Side-chain preferences of an antibody Fv against an NADH dehydrogenase transcriptional regulator

The site considered here, on an NADH dehydrogenase transcriptional regulator from Gammaproteobacteria, poses a problem of mixed chemistry. Its helices, strands and loops set hydrophobic side chains beside acidic and basic ones, so an antibody must cover nonpolar surface without stranding charges or backbone groups. All structures and outcomes below are computed, not measured, and the predictions may be mistaken.

The target sequence is: MEKRLPGLDLDALRSFVTGMECGSFAQAALRLSRSTSAVSAQLKKLESQCGAALVTKQGRHLVLTAEGEKLMSYARRLLALQ

The starting Fv is: VH: EVQLVQSGAEVKKPGSSVKVSCKASGGDFRSSTISWVRQAPGQGLEWMGVIIRVTGRINYAQKFQGRVTITADESTSTAYMELSSLRSEDTAVYYCARRLIDIEGLSRYYWGQGTLVTVSS VL: NFMLTQPHSVSESPGKTVTISCTRSSGNIGRYDVQWYQQRPGSAPTTVIYEGSNRPSGVPDRFSGSIDSSSNSASLTISGLKTEDEADYYCQSDDSGNLIRVFGGGTKLTVL

Structure prediction before any mutation:
């Protein structure tokens, strides 16, 4: 995660950030005009690219992992430059 | 189990300030969003503002801009709402409401028990 | 900003079905999050519908939510009405990346 992140898909980063900010990946799909399956696939793709889970279950809820928190901080800065 | 426990009732004089706390348990505090909502006697629910923990973004309803401050303390999993320059029309029950993401990726909303703030001379 | 308009009150007999409407003044309601809250007298609100049509665990399946894009409205439907359903019901939606939240004026449900 601290290493280079070349080739991260900006659309996938936007889905991740939007879902976490909205509190819903279903709402992220609606807002970004994507299907829920597309948003889910983008999150899985990001986790594969990072080599780590970005969200995990805690009881009945999804929470950010430590890697997810780091990616959120990076993604917000990267997306702000666009 | 997700619970939101708010501080106790307060009686305040006009011109003073009040700070209401909302302690969250269950779920991850950093992954949640906290809104503050009030309800004057016999009235409906009125949104005051929000703090989005994952980004640190804060926004206030225009009506309260300049008088309301929303903060959070990660170490105690507690959110705060402070309302200044109190008037009698600020007499209300103040609620915190928490949003978490469920395992299906959907929003889940939870409410505190409410805190009565009475403003009287 | 936008407004959410609800009827002030509705009433119906036990065992029957009631529908409470929530009309959004601007923006396509189907593009935004919609919640329904129940508030019994003297109590904090509780969520009965989230994201338009989903029920939290513990909420009976006789509660349902729907969205009608043609009328730009959401609906809460309660079938098999029980006296314990007598409460105030509020819809809520958002705008601007969930940084703005708006509540409807509330609907008092009376079960006769």
């Amino acid at each position: 995660m601290e290493k280079r992140l070349p080739g991260l898909d900006l659309d996938a980063l936007r889905s991740f950030v939007t879902g976490m900010e909205c509190g819903s990946f279903a709402q992220a799909a609606l807002r970004l005009s994507r299907s829920t399956s597309a948003v889910s696939a983008q999150l899985k793709k990001l986790e594969s690219q990072c080599g780590a889970a970005l969200v995990t279950k805690q009881g009945r809820h999804l929470v950010l992992t430590a890697e997810g928190e780091k990616l959120m901080s990076y993604a917000r800065r990267l997306l702000a430059l666009q | 189990e997700v619970q939101l426990v708010q501080s106790g009732a307060e009686v305040k004089k006009p011109g003073s300030s009040v700070k209401v706390s909302c302690k969250a348990s269950g779920g991850d505090f950093r992954s949640s969003t906290i809104s503050w909502v009030r309800q004057a006697p016999g009235q409906g629910l009125e949104w005051m503002g929000v703090i989005i923990r994952v980004t640190g973004r804060i926004n206030y309803a225009q009506k309260f801009q300049g008088r309301v401050t929303i903060t959070a303390d990660e170490s105690t999993s507690t959110a705060y709402m402070e309302l200044s320059s109190l008037r009698s029309e600020d007499t209300a029950v103040y609620y915190c409401a928490r949003r978490l993401i469920d395992i299906e990726g959907l929003s889940r909303y939870y409410w505190g028990q409410g805190t009565l703030v009475t403003v009287s001379s | 900003n936008f407004m959410l308009t609800q009827p002030h009150s509705v009433s119906e007999s036990p065992g029957k079905t009631v529908t409470i409407s929530c009309t959004r003044s601007s923006g396509n309601i189907g593009r935004y999050d919609v919640q329904w809250y129940q508030q019994r007298p003297g109590s904090a609100p509780t969520t009965v519908i989230y994201e338009g049509s989903n029920r939290p665990s513990g909420v009976p399946d006789r509660f349902s939510g729907s969205i009608d894009s043609s009328s730009n409205s959401a609906s809460l439907t309660i079938s098999g009405l029980k006296t314990e359903d007598e409460a105030d019901y509020y819809c809520q939606s958002d705008d601007s990346g969930n940084l703005i939240r708006v509540f409807g004026g509330g609907t008092k449900l009376t079960v006769l």

Numbering is sequential along each chain. Binder residues carry H: for the heavy chain or L: for the light, and target residues have no prefix. Each variant is built on the running best and compared with it.

Serine in place of H:Asp28 makes the Fv more likely to bind, by the model. Either residue in this CDR-H1 position rests against Val63 and hydrogen bonds to Gln58 through its backbone, but aspartate also brings a negative charge near Glu69. Relief of that repulsion probably explains the gain, and H:Arg30 now packs against Glu69. The swap is kept.

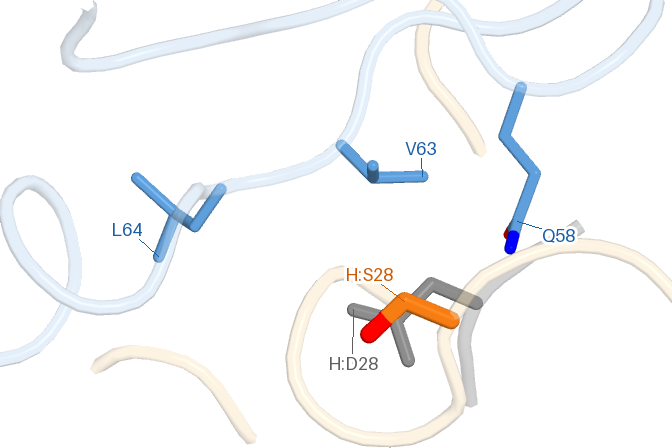
Serine in place of H:Asp28 near Gln58, Val63 and Leu64, with the old side chain gray, the new one orange and target residues blue. These views use one predicted model apiece and draw its polar contacts as dashes; a bond that most other predictions lack is treated as absent in the text.

With glutamine in place of both H:Leu100 and L:Asp94, the model finds binding less likely. H:Gln100 still lies against His61, while L:Gln94 trades a marginal contact with Arg31 for one with Gln27. Elsewhere, H:Arg57 loses its salt bridge to Glu21. Neither swap can be blamed alone, and both are dropped.

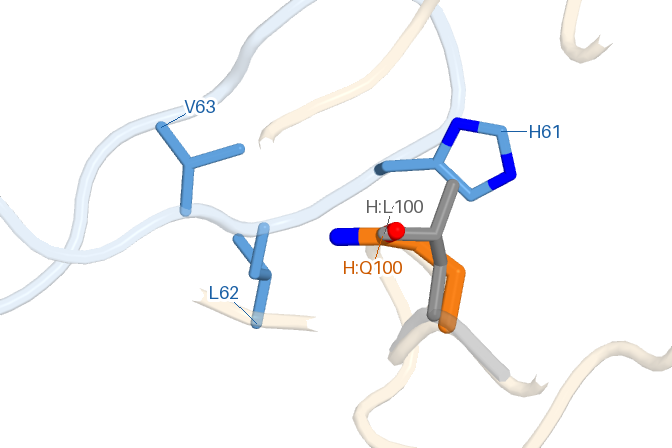
Glutamine in place of H:Leu100, with His61, Leu62 and Val63.

Leucine in place of H:Ser107 leaves the design far less likely to bind, by the model. This CDR-H3 serine shares a backbone hydrogen bond with Gly23, whereas the variant cannot be placed reliably on the target. A bulky, branched side chain may not fit so close an approach.

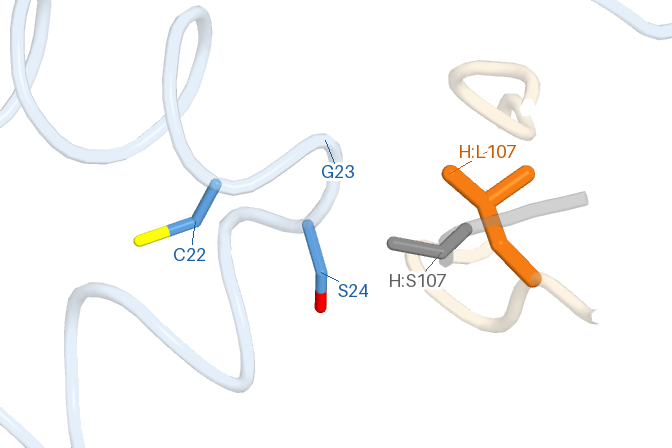
Leucine in place of H:Ser107, with Cys22, Gly23 and Ser24.

The model rates tyrosine in place of H:Val54 far less likely to bind. Valine sits in CDR-H2 against a hydrophobic patch of Met20, Leu64 and Met72. No dependable pose emerges with tyrosine, whose ring is plausibly too large for that space.

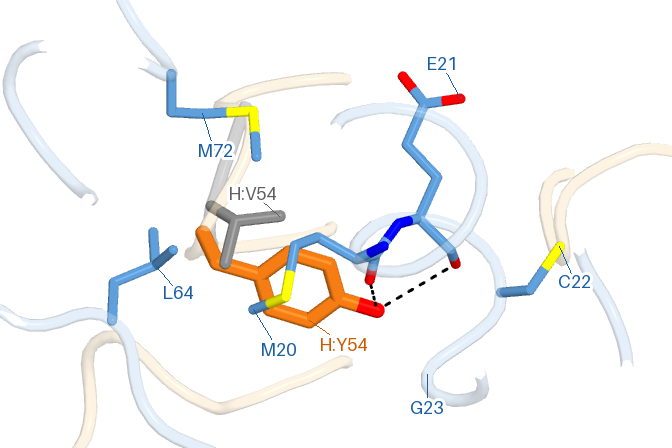
Tyrosine in place of H:Val54, with target residues including Met20, Leu64 and Met72.

Lysine in place of L:Arg31 leaves the predicted likelihood of binding about the same. The arginine's hydrogen bond to the Leu30 backbone gives way to glancing contacts, while H:Gly105 gains a backbone hydrogen bond with Ala26. These changes may offset each other, and arginine stays.

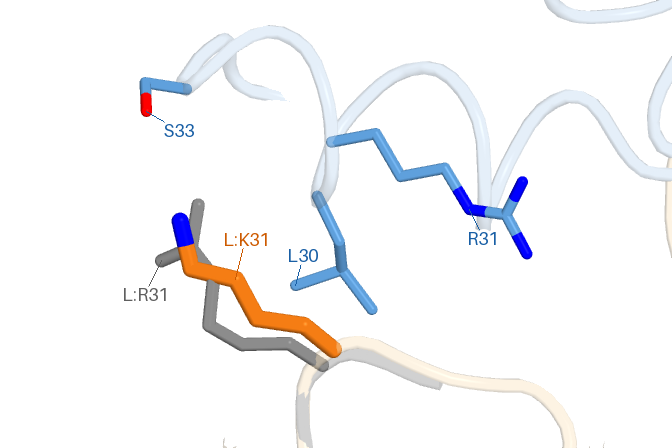
Lysine in place of L:Arg31, with the target's Leu30, Arg31 and Ser33.

A variant with proline in place of H:Arg57 and glutamate in place of H:Gly105 is far less likely to bind, by the model. The arginine forms a salt bridge with Glu21 and lies against Arg76, and the glycine backbone hydrogen bonds to Ser24 and Phe25. The variant has no trustworthy pose. Losing the charge pair, distorting CDR-H2 or crowding CDR-H3 could each be responsible.

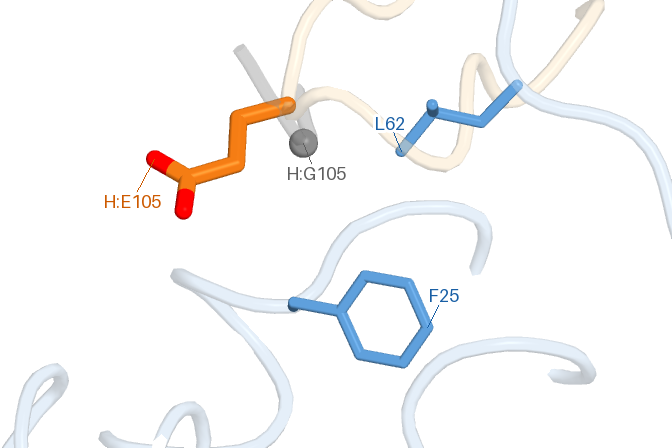
Glutamate in place of H:Gly105 near Phe25 and Leu62, with the variant laid onto the earlier design's pose.

Glycine in place of H:Asp102, together with leucine in place of L:Asp33, makes binding more likely in the model. H:Gly102 only grazes Arg60, His61 and Leu62, as the aspartate does. L:Leu33 keeps the contacts with Gln27 and extends its packing to Ala26 and Leu30. Shedding two carboxylates may lower the cost of displacing water, but the credit cannot be divided. Both swaps enter the running best.

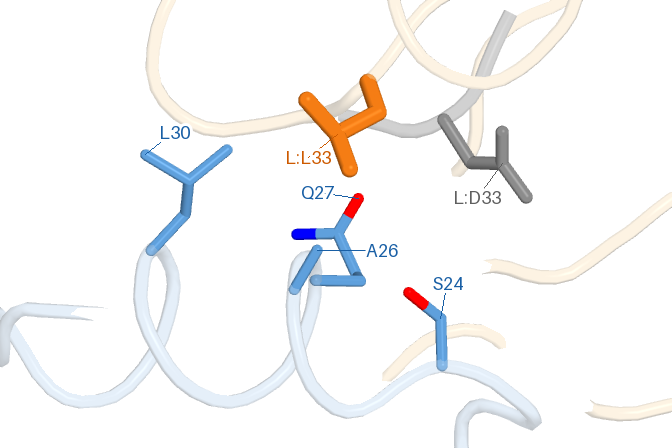
Leucine in place of L:Asp33, with Ser24, Ala26, Gln27 and Leu30.

With histidine in place of H:Ile52, binding is predicted to be far less likely. Isoleucine scarcely reaches Glu21, and histidine actually adds a hydrogen bond to that residue's backbone, so the contacts do not explain the loss.

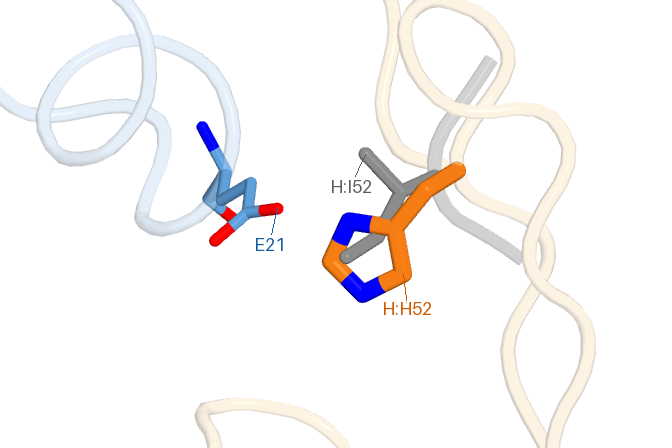
Histidine in place of H:Ile52, beside Glu21.

Tyrosine in place of H:Gly102 gives a variant less likely to bind, by the model. The ring packs against Arg60 and His61, but H:Tyr110 loses its hydrogen bond to His61, and H:Ser31 loses its contacts with Val63 and Leu64. The added bulk seems to unsettle neighbors along the target strand, and glycine remains.

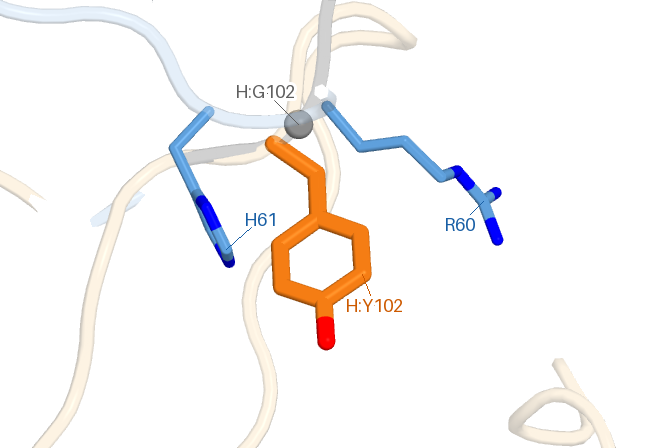
Tyrosine in place of H:Gly102, with Arg60 and His61.

Glutamate in place of H:Leu100 is, by the model, far less likely to bind. Packing against His61 persists, but H:Ser31 lets go of Val63 and Leu64, and H:Val54 comes away from Leu64. A carboxylate is probably costly to shield from water where leucine sits comfortably.

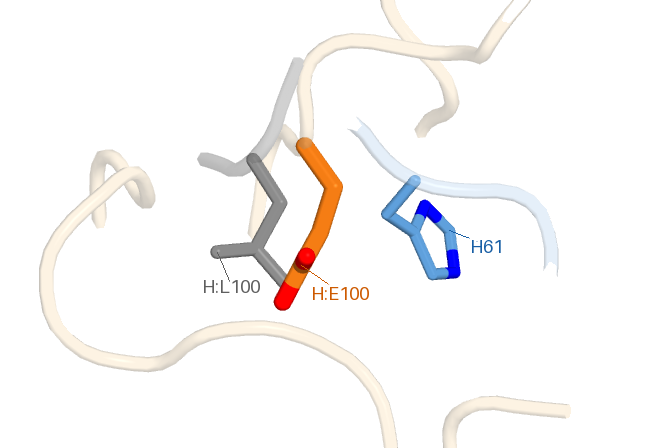
Glutamate in place of H:Leu100, beside His61.

Combining glutamate in place of H:Leu100 with proline in place of H:Ser107 makes predicted binding less likely than for the running best. Glutamate now hydrogen bonds to His61, and proline leans on Ser24 where serine bonds to the Gly23 backbone. H:Ser31 again loses its strand contacts. The penalty is milder than with glutamate alone, suggesting that proline partly compensates, but neither swap is kept.

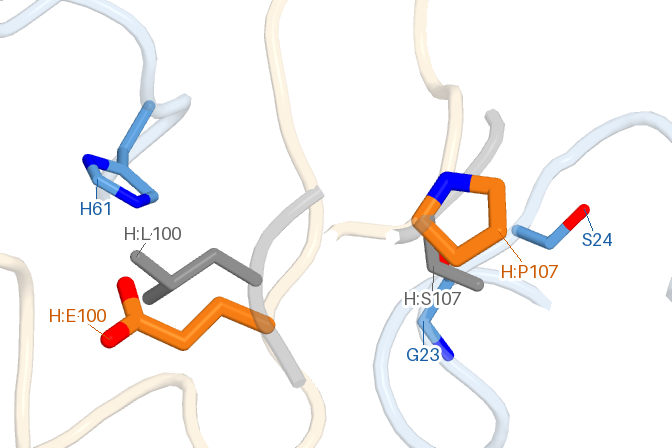
Glutamate in place of H:Leu100 and proline in place of H:Ser107, with Gly23, Ser24 and His61.

Arginine in place of H:Gly27 leaves the Fv about as likely to bind, by the model. Glycine brushes Gln58 and His61, and arginine brushes only Gln58. The position appears too peripheral for the added charge to matter, and glycine is retained.

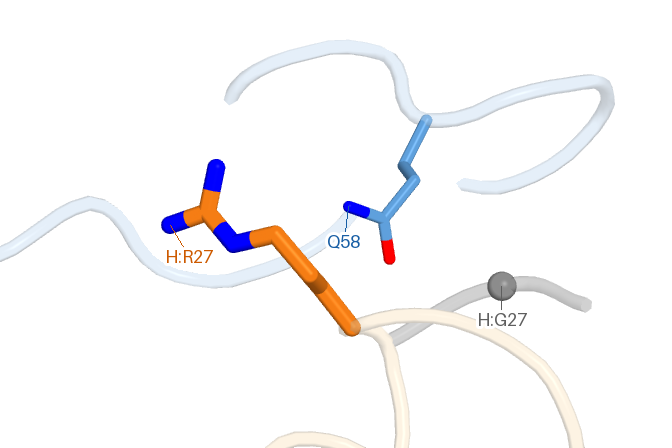
Arginine in place of H:Gly27 near Gln58, with the old binder laid onto the new pose.

Methionine in place of L:Leu33 with aspartate in place of L:Gly97 makes little difference to predicted binding. Methionine keeps leucine's contacts with Gln27 and Leu30, though not its packing against Ala26, and L:Asp97 stays at the fringe of Arg31, like the glycine. The running best is unchanged.

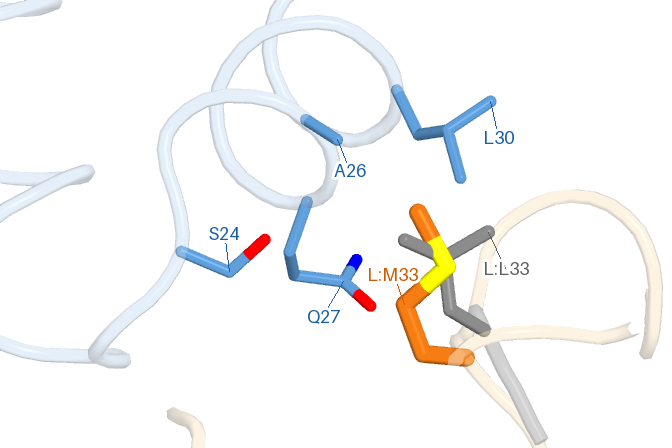
Methionine in place of L:Leu33, with Ser24, Ala26, Gln27 and Leu30.

Asparagine in place of H:Ile52 makes binding far less likely, by the model. The variant finds no reliable pose, although isoleucine has only a faint contact with Glu21 to lose. Taken with the histidine result, this suggests that isoleucine supports the shape of CDR-H2.

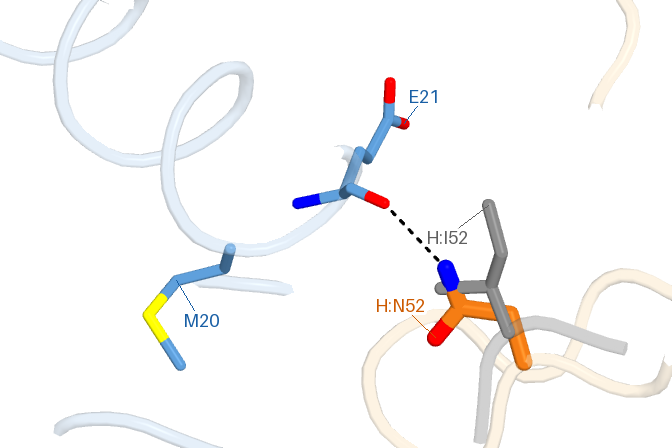
Asparagine in place of H:Ile52, with Met20 and Glu21.

With serine in place of L:Leu33, the model judges the Fv more likely to bind. Serine gives up the packing against Ala26, Gln27 and Leu30 and the hydrogen bond to Gln27. Meanwhile H:Ile52 settles against Glu21 and H:Thr55 against Met72, and CDR-H1 leaves Val63 as H:Ser31 moves its hydrogen bond from the Leu64 backbone to that of Leu62. A small, neutral residue may let the whole Fv seat differently. The swap is carried forward.

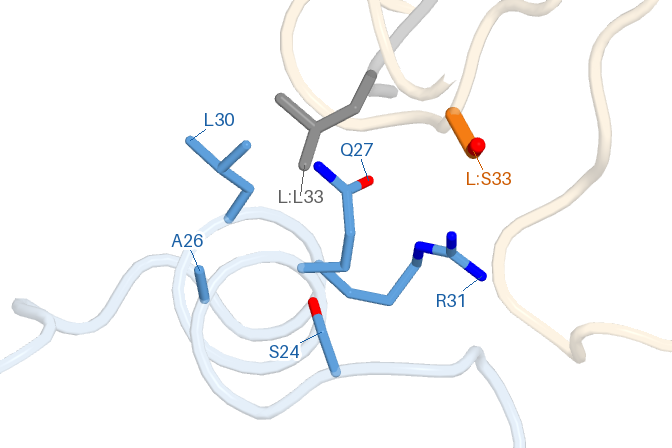
Serine in place of L:Leu33, with Ser24, Ala26, Gln27, Leu30 and Arg31.

Glycine in place of H:Leu106 yields a design more likely to bind, by the model. Leucine lies against Arg60, whereas glycine merely skims Gly23 and Ser24. At Gln27, a hydrogen bond from the L:Arg31 backbone appears and packing by L:Glu51 disappears. Glycine's flexibility may help CDR-H3 fit the site, and it joins the running best.

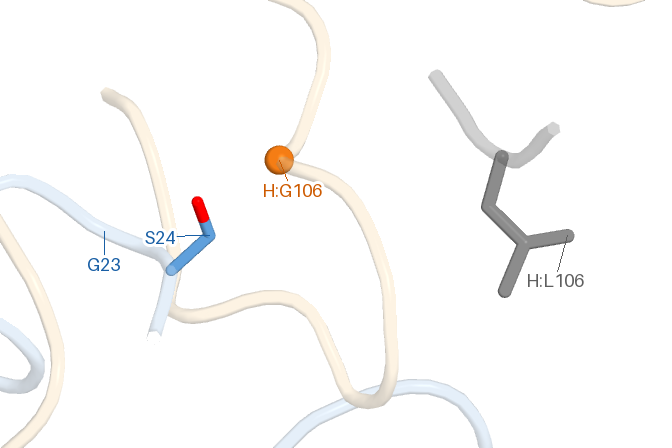
Glycine in place of H:Leu106 near Gly23 and Ser24, with the old binder laid onto the new pose.

Threonine in place of H:Ile52 lowers the predicted likelihood of binding. Packing against Glu21 fades to a light touch and H:Ser31 loses its bond to Leu62, although H:Ser28 regains Val63 and L:Tyr32 meets Arg31. Threonine shares isoleucine's branching but probably offers too little nonpolar bulk, and isoleucine stays.

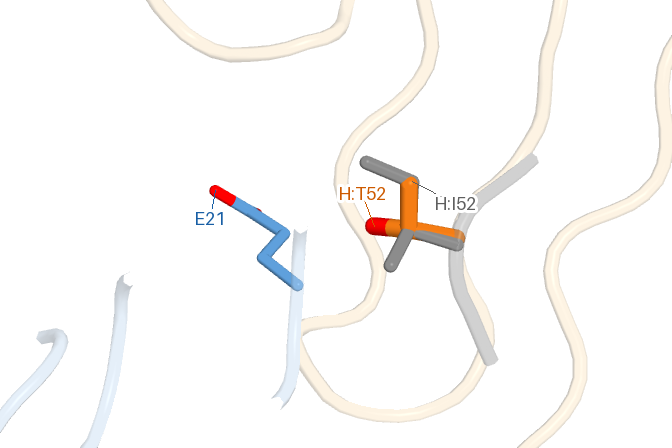
Threonine in place of H:Ile52, beside Glu21.

The best design overall differs from the start by H:Ser28, H:Gly102, H:Gly106 and L:Ser33. By the model, it is far more likely to bind than the starting Fv, and its interface is predicted with confidence.

Its sequence is: VH: EVQLVQSGAEVKKPGSSVKVSCKASGGSFRSSTISWVRQAPGQGLEWMGVIIRVTGRINYAQKFQGRVTITADESTSTAYMELSSLRSEDTAVYYCARRLIGIEGGSRYYWGQGTLVTVSS VL: NFMLTQPHSVSESPGKTVTISCTRSSGNIGRYSVQWYQQRPGSAPTTVIYEGSNRPSGVPDRFSGSIDSSSNSASLTISGLKTEDEADYYCQSDDSGNLIRVFGGGTKLTVL

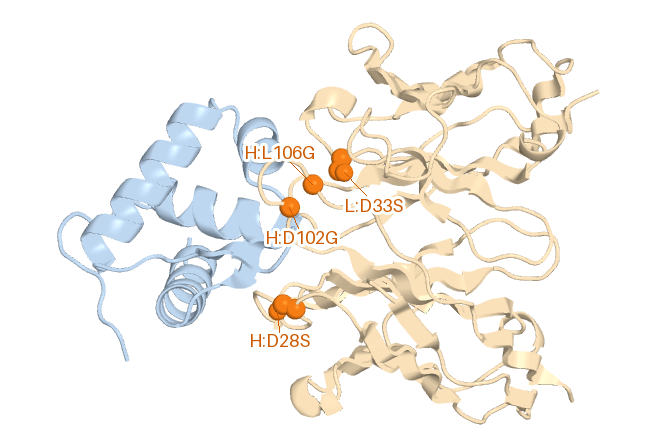
The whole final complex, with the target pale blue, the binder pale orange and side chains that differ from the start as orange spheres.

The predictions favor an interface carried mainly by the heavy chain. In CDR-H3, hydrophobic H:Leu100, H:Ile101 and H:Ile103 cover the region around Met20, His61 and Leu62, while H:Arg99, H:Ile101 and H:Gly102 hydrogen bond to the target backbone. In CDR-H2, the preference is for compact H:Val54 against Met20 and Leu64 and aliphatic H:Ile52 beside Glu21. Salt bridges join H:Arg57 to Glu21, H:Arg30 to Glu69 and L:Asp94 to Arg31, though no variant isolates their value.

Around this core, the predictions favor small, uncharged residues: H:Ser28 near Glu69, L:Ser33 near Gln27, and H:Gly102 and H:Gly106 within CDR-H3. They disfavor polar replacements for H:Ile52, an acid in place of H:Leu100, and bulky side chains in place of H:Val54, H:Gly102 or H:Ser107, even where such a swap adds a local contact.